# Minibinder variants against a plastid lipid-associated protein

The target is a plastid lipid-associated protein/fibrillin conserved domain-containing protein from Coscinodiscophyceae.

Target sequence: MMKGTTQIATLTLTGVAQAFSPVQSVPETSPSTALGAFSLKFPEVSFPGIQDGKRKSLKKKILTLAAETKRGLTATVEQKAEMQELFADLEQLNPTRNPLRTDKPSVNGDWSLDYTTSDSILGKGGFERIGPIVQTIDTTTLSAKNSEVVRYGVIDVPRSVTAELSPVDGKFTDVKFKRFTFWDNIGFDAPEMKFRGALDVTYLDDEVRLTRGDKGNIFVLTRME

Starting binder: DREEIEEMRRAFLDAMRRSLTPEQIRLLREVAREFGYDFEDDDDLYDFFFFAFVKDVLDYYFG

Predicted complex (target, then binder):
């Protein structure tokens, strides 16, 4: 089985992996990371109101930086590094241990993509994305749909892909592409079961979802309702 | 894996041939010209959009 020449090229060619390599180089601030030392050295209790304030502050910084960088499209190396740190800091405050198994907050619904490191999704060097980039998750059918509108010069073309979700545990799911649609009614079914991806939901609350992809990209999404 | 991409390409081209109107084809050709390509063969035009769409989506939407 070929392990995907695309996967190898993606991992070696993007500066994203190099910019993100020291996720652990930032000083630790999460109470959960200190949990092993917590029981004997520093008996510290995190109150719900304090964590809510930290989440609110981090979410504001993340969403502000996401907007300033146009979803990441114009992010400098420094801004990408700053986002990686904020992203990791918010992940440490995840109030939802098993996001794929909880009813509230649920992953179900429409999600706007506010930030990503994925040059392909951003359309770097290509065509402009118009309006929101949306991921719709249906937990009843275990399906997802990524949809967007791309401006090809004089025309705006809706594009989408649907996928089947296969949860592995409470936060990680395999993704199998099912149908590709170009320009509303022009589409085709995926011809092979090998077209796969993965979603690792590393943070979930009522407003925001953080996800890590299997190629090292990060994603910040906000609930669209 | 190369065989799978070729199968997707054929399905995409077949869908484009069946579904696009002559005016839609003219619009897509104008787009390709804005990107610097002057395709006379409709299949080459459809290949341009196949790589602009399907390859990108497969590589990055979930990873």
């Amino acid at each position: 089985m070929m392990k995907g020449t695309t996967q190898i090229a993606t991992l070696t060619l993007t500066g994203v992996a190099q910019a993100f390599s020291p996720v652990q180089s930032v000083p630790e601030t999460s109470p959960s990371t200190a949990l092993g030392a917590f029981s004997l050295k520093f008996p510290e209790v995190s109150f719900p109101g304090i964590q809510d304030g930290k989440r609110k502050s981090l979410k504001k910084k993340i969403l502000t930086l996401a907007a300033e960088t146009k979803r990441g499209l114009t992010a400098t190396v420094e801004q990408k590094a700053e986002m990686q740190e904020l992203f990791a800091d918010l992940e440490q405050l995840n109030p939802t241990r098993n996001p794929l198994r909880t009813d509230k907050p649920s992953v179900n619904g429409d999600w706007s993509l506010d930030y990503t490191t994925s040059d392909s999704i951003l359309g770097k060097g290509g065509f402009e994305r118009i309006g929101p980039i949306v991921q719709t998750i249906d937990t009843t059918t275990l399906s997802a749909k990524n949809s967007e509108v791309v401006r090809y010069g004089v025309i705006d073309v809706p594009r989408s892909v649907t996928a089947e979700l296969s949860p592995v545990d409470g936060k990680f799911t395999d993704v199998k592409f099912k149908r590709f649609t170009f320009w509303d009614n022009i589409g085709f079914d995926a011809p092979e079961m090998k077209f796969r991806g993965a979603l690792d939901v590393t943070y979930l609350d009522d407003e925001v979802r953080l996800t890590r992809g299997d190629k090292g990209n990060i994603f910040v999404l906000t609930r669209m309702e | 894996d190369r065989e799978e991409i070729e199968e997707m390409r054929r399905a995409f081209l077949d869908a484009m041939r069946r579904s696009l109107t002559p005016e839609q084809i003219r619009l897509l050709r104008e787009v390709a010209r804005e990107f610097g390509y002057d395709f006379e063969d409709d299949d080459d035009l459809y290949d341009f959009f196949f790589f602009a769409f399907v390859k990108d989506v497969l590589d990055y939407y979930f990873g």

All structures and binding outcomes here are computed, not measured.

## 1. Ser19Asn and Phe48Asp

Binder Ser19 (helix 1) touches target Ile186, and binder Phe48 (helix 3) touches target Phe127. The mutations are predicted to be tolerated, without gain, so the starting design stays. Asn19 keeps its contact and adds a backbone hydrogen bond to target Asn185. Asp48 has no stable partner, suggesting that this ring is dispensable.

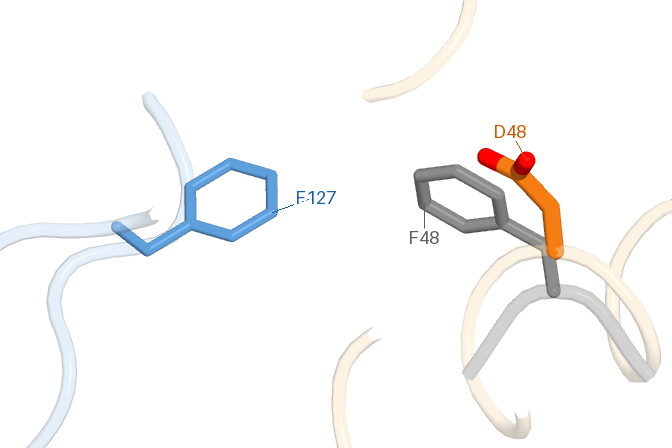
Phe48Asp beside target Phe127, with the old side chain gray, the new orange and the target blue. Dashes in these pictures mark polar contacts in a single prediction; the text follows the consensus of the predictions, so the two can differ.

## 2. Phe12Leu and Phe49Leu

Binder Phe12 (helix 1) lies against target Phe182 and Phe188, and binder Phe49 (helix 3) against target Tyr152 and Phe182. Computed binding goes down, and the variant is dropped. In a shifted pose, Leu12 retains only target Phe188 and Leu49 disengages. Leucine may be too small to span this aromatic patch.

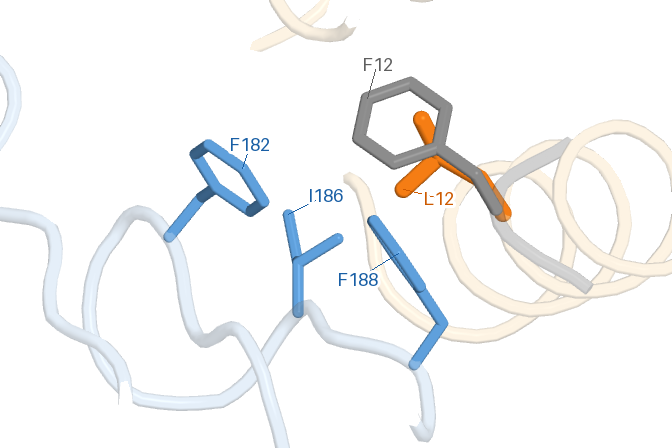
Phe12Leu with target Phe182, Ile186 and Phe188.

## 3. Phe49Leu and Tyr61Phe

Phe49Leu now accompanies a mutation of Tyr61, which touches target Asn146 and Val161 from the binder's tail. The prediction is essentially unchanged, and neither is kept. The pose shifts, Phe61 meets target Gln135 and Asn146, and Leu49 again disengages. This implicates Phe12Leu in the previous loss.

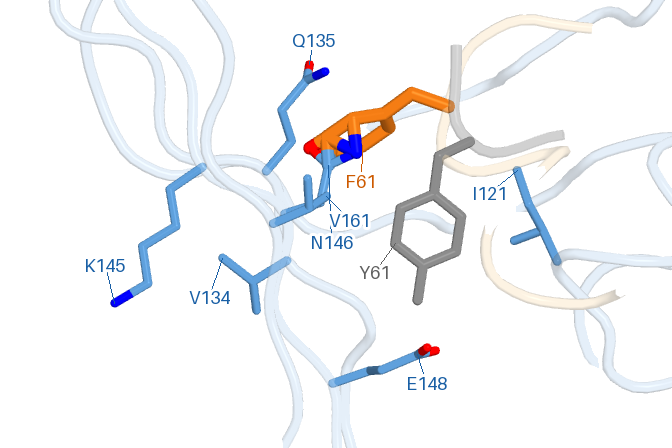
Tyr61Phe with target Gln135, Asn146 and Val161.

## 4. Gln24Ile and Phe53Lys

Binder Gln24 (helix 2) touches target Trp183, while binder Phe53 (helix 3) sits among target Arg159, Phe180, Thr181 and Phe182. The pair is predicted to be damaging and is discarded. Ile24 keeps its contact, but the pose moves and Lys53 finds no lasting partner. A positive charge probably suits neither the rings nor the arginine.

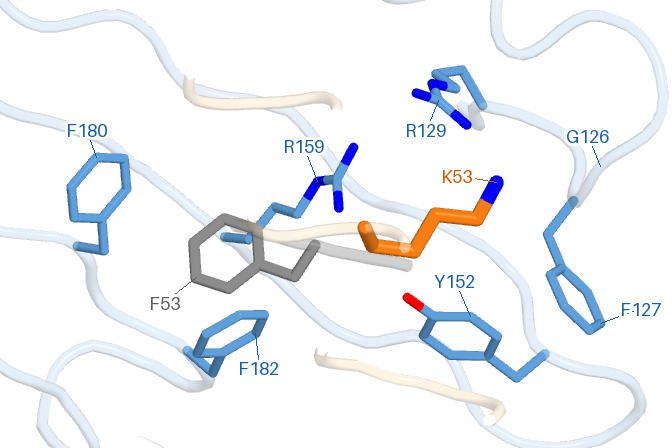
Phe53Lys with target Arg159, Phe180 and Phe182.

## 5. Met16Phe and Asp59Gly

Binder Met16 (helix 1) rests on target Phe182 and Ile186, and binder Asp59 (helix 3) grazes target Lys215. This variant comes out ahead in the prediction and becomes the best design so far. Phe16 keeps both partners, Gly59 brushes target Ser118 and Ser120, and a shifted pose brings binder Tyr60 onto target Val161 and Phe177. Either aromatic packing or a more flexible helix end could be responsible.

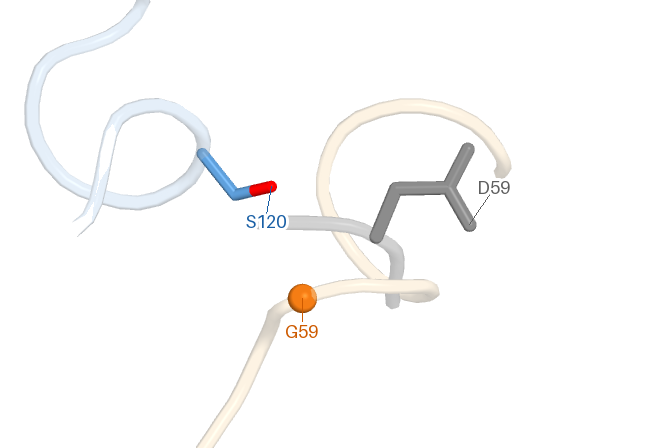
Asp59Gly near target Ser120, with the old binder laid onto the new pose.

## 6. Asp44Glu and Phe53Asn

In helix 3, binder Asp44 grazes target Lys3, and binder Phe53 now contacts target Phe180 and Phe188. By the model, this variant is less likely to bind, so it is dropped. The pose shifts, Glu44 lacks a stable contact, and Asn53 hydrogen-bonds to target Arg159. That bond apparently cannot replace the aromatic packing.

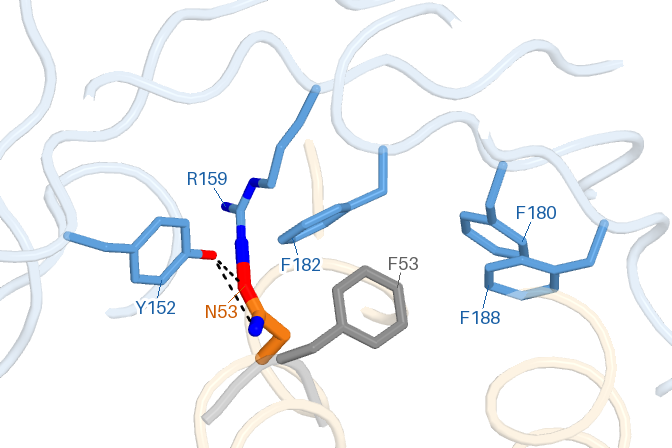
Phe53Asn with target Arg159, Phe180 and Phe188.

## 7. Met8Glu and Phe62Val

Binder Met8 (helix 1) touches target Phe188, Pro191 and Phe195. In the tail, Phe62 fills a site that includes target Val161, Ala163, Val175 and Phe177. Computed binding falls sharply, and both mutations are rejected. The binder cannot be placed reliably, so its new contacts are unknown. Charge on a nonpolar surface and an underfilled site are both plausible causes.

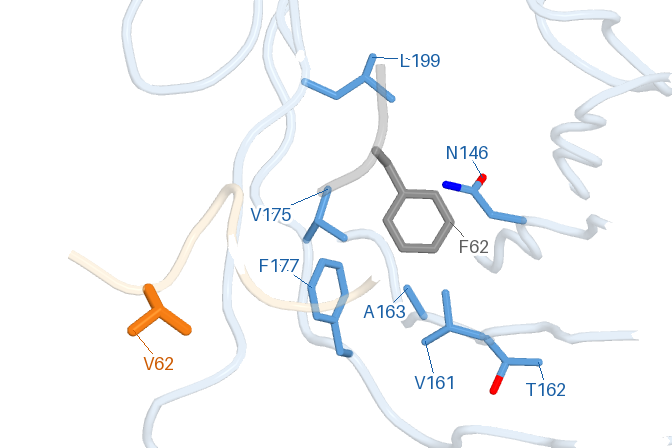
Phe62Val laid onto the earlier pose, with target Val161, Val175 and Phe177.

## 8. Met8Leu and Leu20Ala

Binder Met8 changes again, alongside loop residue Leu20, which touches target Trp183 and Ile186. The pair is predicted to be advantageous and is carried forward. Leu8 retains target Phe188 and Pro191, Ala20 only skims target Ile186, and binder Ser19 gains a backbone hydrogen bond to target Asn185. Leucine preserves nonpolar character and alanine may let the loop settle, but neither effect is isolated.

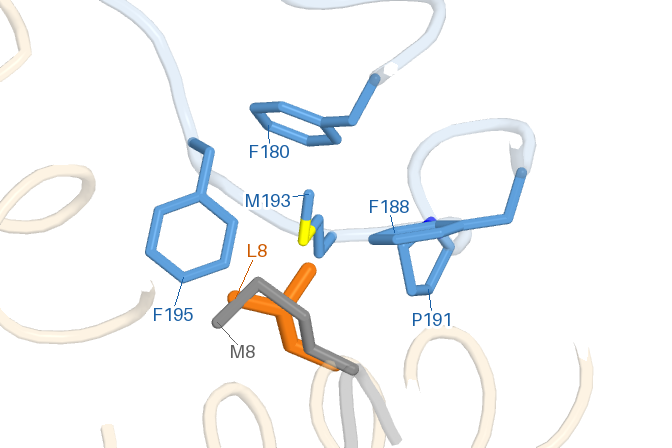
Met8Leu with target Phe188, Pro191 and Phe195.

## 9. Glu7Phe and Lys55Tyr

Binder Glu7 (helix 1) contacts target Pro191, and binder Lys55 (helix 3) brushes target Ser120, Lys124 and Gly125. The variant comes out far behind in the prediction and is dropped. Phe7 keeps the proline contact and Tyr55 remains peripheral, so the contacts do not explain the loss.

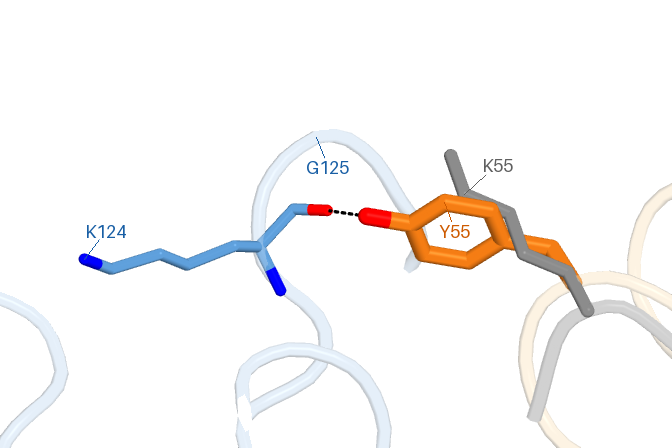
Lys55Tyr with target Lys124 and Gly125.

## 10. Glu7Trp and Phe49Ile

In the best design so far, Glu7 touches target Pro191 and Phe49 touches target Tyr152. These mutations are predicted to be strongly damaging and are not kept. Trp7 spreads over target Phe188, Ala190, Pro191 and Phe195, while binder Leu8 and Ala15 lose contacts there. Ile49 merely grazes target Phe182. The bulky tryptophan may displace its neighbours, although isoleucine could also contribute.

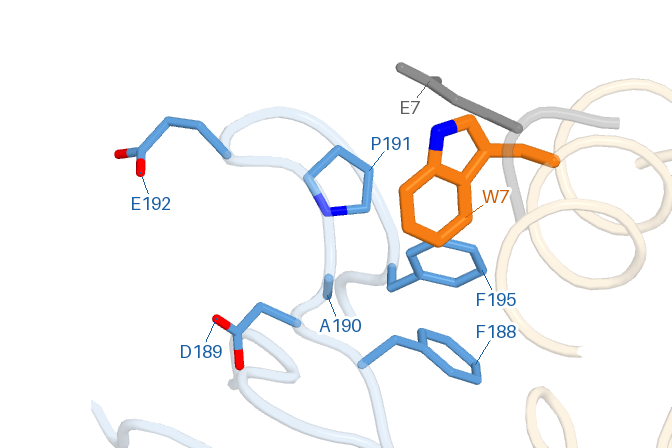
Glu7Trp with target Phe188, Ala190, Pro191 and Phe195.

## 11. Phe16Met and Phe53Trp

Binder Phe16 contacts target Phe182 and Ile186, and binder Phe53 contacts target Phe180, Phe182 and Phe188. Computed binding declines, so both phenylalanines stay. Met16 has the same partners, while Trp53 exchanges target Phe182 for Arg159. Tryptophan may fit less well, or restoring methionine may undo an earlier gain.

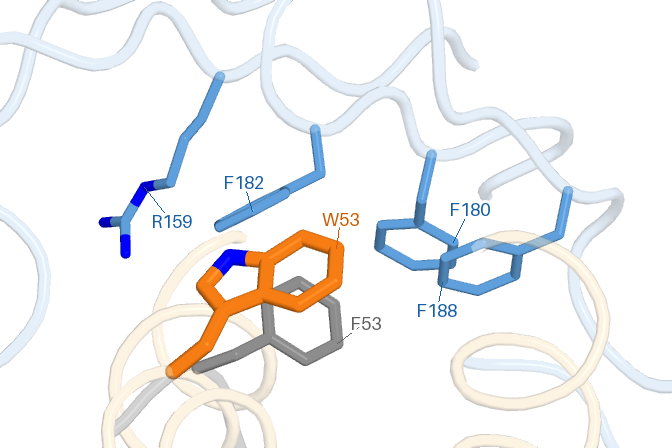
Phe53Trp with target Arg159, Phe180, Phe182 and Phe188.

## 12. Glu7Ala and Phe51Ala

Binder Glu7 lies against target Pro191, whereas binder Phe51 (helix 3) has no persistent target partner. The model finds this variant more likely to bind, and it becomes the best design so far. Ala7 keeps the proline contact, and binder Phe62 gains target Ala163. The contacts change little, but alanine may help by stabilizing the helices.

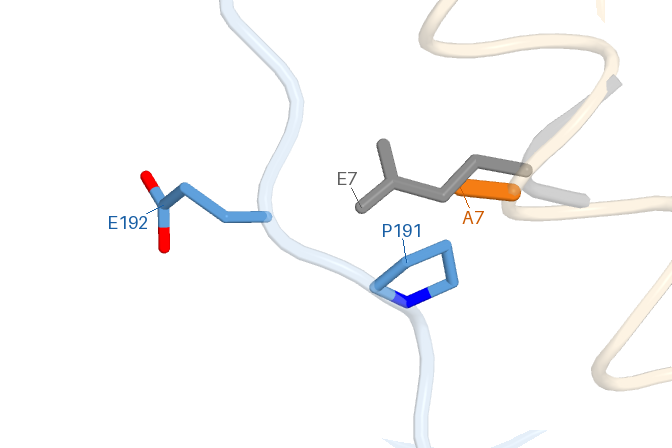
Glu7Ala with target Pro191 and Glu192.

## 13. Phe12Glu and Gln24Glu

Binder Phe12 bridges target Phe182 and Phe188, while binder Gln24 touches target Trp183 and hydrogen-bonds to target Asn185. Predicted binding drops steeply, and the variant is discarded. No reliable pose emerges. A carboxylate among aromatic rings is a likely cause, though Gln24Glu may share responsibility.

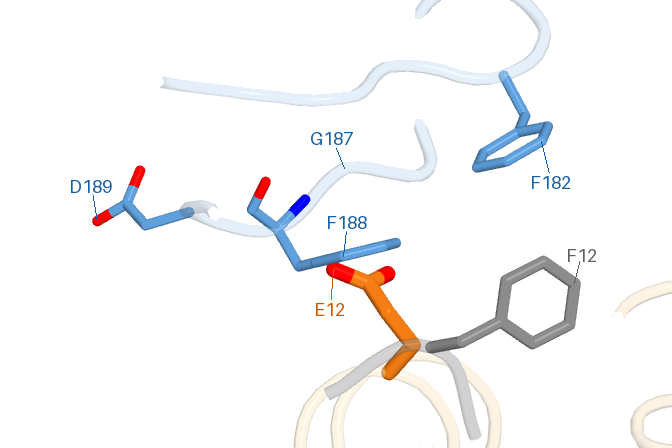
Phe12Glu laid onto the earlier pose, with target Phe182 and Phe188.

## 14. Phe12Met and Asp56Ala

Binder Phe12 changes alongside Asp56 (helix 3), which forms salt bridges with target Arg129 and Arg159. The variant is much less likely to bind, by the model, and is rejected. The pose shifts, Met12 loses target Phe182, and Ala56 makes only glancing contacts. Lost charge pairing and reduced packing could both matter.

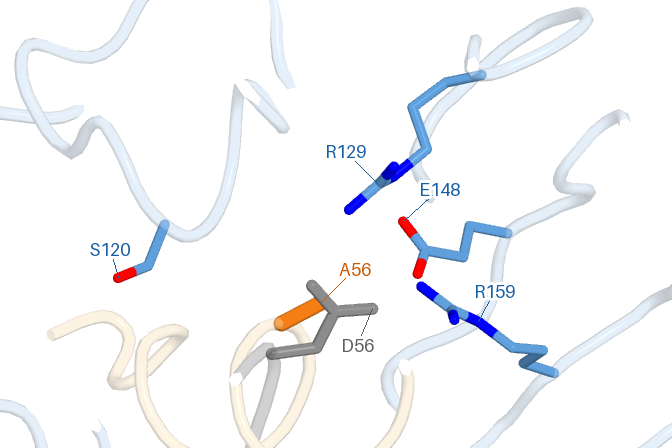
Asp56Ala with target Arg129 and Arg159, the old binder laid onto the new pose.

## 15. Phe49Ala and Tyr61Asn

Binder Phe49 touches target Tyr152, and binder Tyr61 now rests on target Ser118, Ile121 and Phe219. The pair comes out behind in the prediction and is dropped. Ala49 disengages, while Asn61 keeps target Phe219 and hydrogen-bonds to target Asp214 and Asn217. These bonds seem not to compensate for the lost rings.

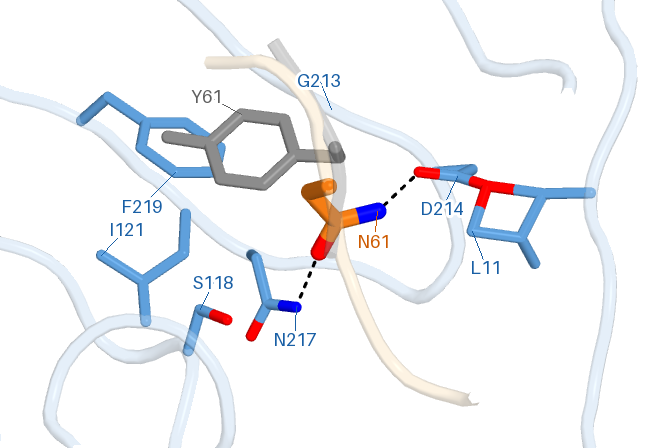
Tyr61Asn with target Asp214, Asn217 and Phe219.

## 16. Phe12Tyr and Ala20Arg

Binder Phe12 contacts target Phe182 and Phe188, and binder Ala20 skims target Ile186. Computed binding holds steady, and the variant is not adopted. Tyr12 keeps both partners and Arg20 stays peripheral, although binder Arg18 loses its hydrogen bond to target Gly187. The aromatic ring appears to be what matters at position 12.

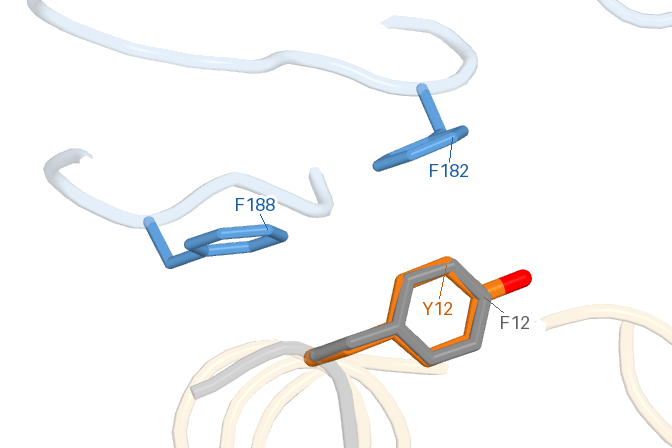
Phe12Tyr with target Phe182 and Phe188.

## Final design and target preferences

Variant 12 is the best overall, far ahead of the start in predicted binding. It carries Glu7Ala, Met8Leu, Met16Phe, Leu20Ala, Phe51Ala and Asp59Gly.

Final binder: DREEIEALRRAFLDAFRRSATPEQIRLLREVAREFGYDFEDDDDLYDFFFAAFVKDVLGYYFG

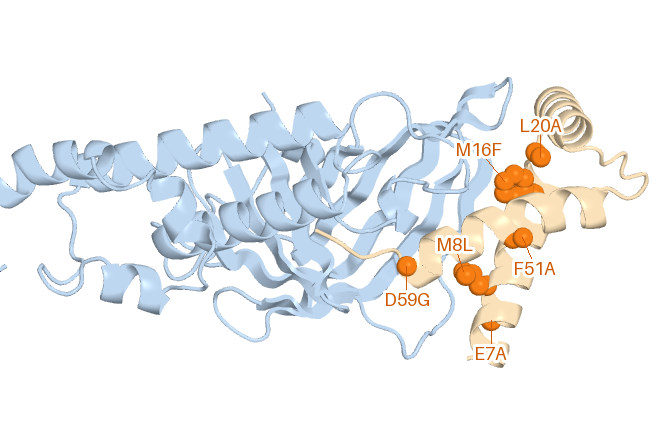
The final complex, with the target pale blue, the binder pale orange and side chains that differ from the start as orange spheres.

The predictions favor aromatic residues at binder positions 12, 16 and 53, with a nonpolar residue at 8, covering the target surface formed by Phe180, Phe182, Ile186 and Phe188. Position 12 accepts phenylalanine or tyrosine, while phenylalanine fares best at 53. In the favored design, Asp56 pairs with target Arg129 and Arg159, and the tail's Tyr60, Tyr61 and Phe62 cover a second patch that includes target Ile121, Val161, Phe177 and Phe219. Small residues suit binder positions 7, 20, 51 and 59.

The predictions disfavor charge at binder positions 8, 12 and 53, large rings at 7, loss of Asp56 or Phe62, and trading aromatic packing for hydrogen bonds. Because the mutations come in pairs, each preference remains an inference.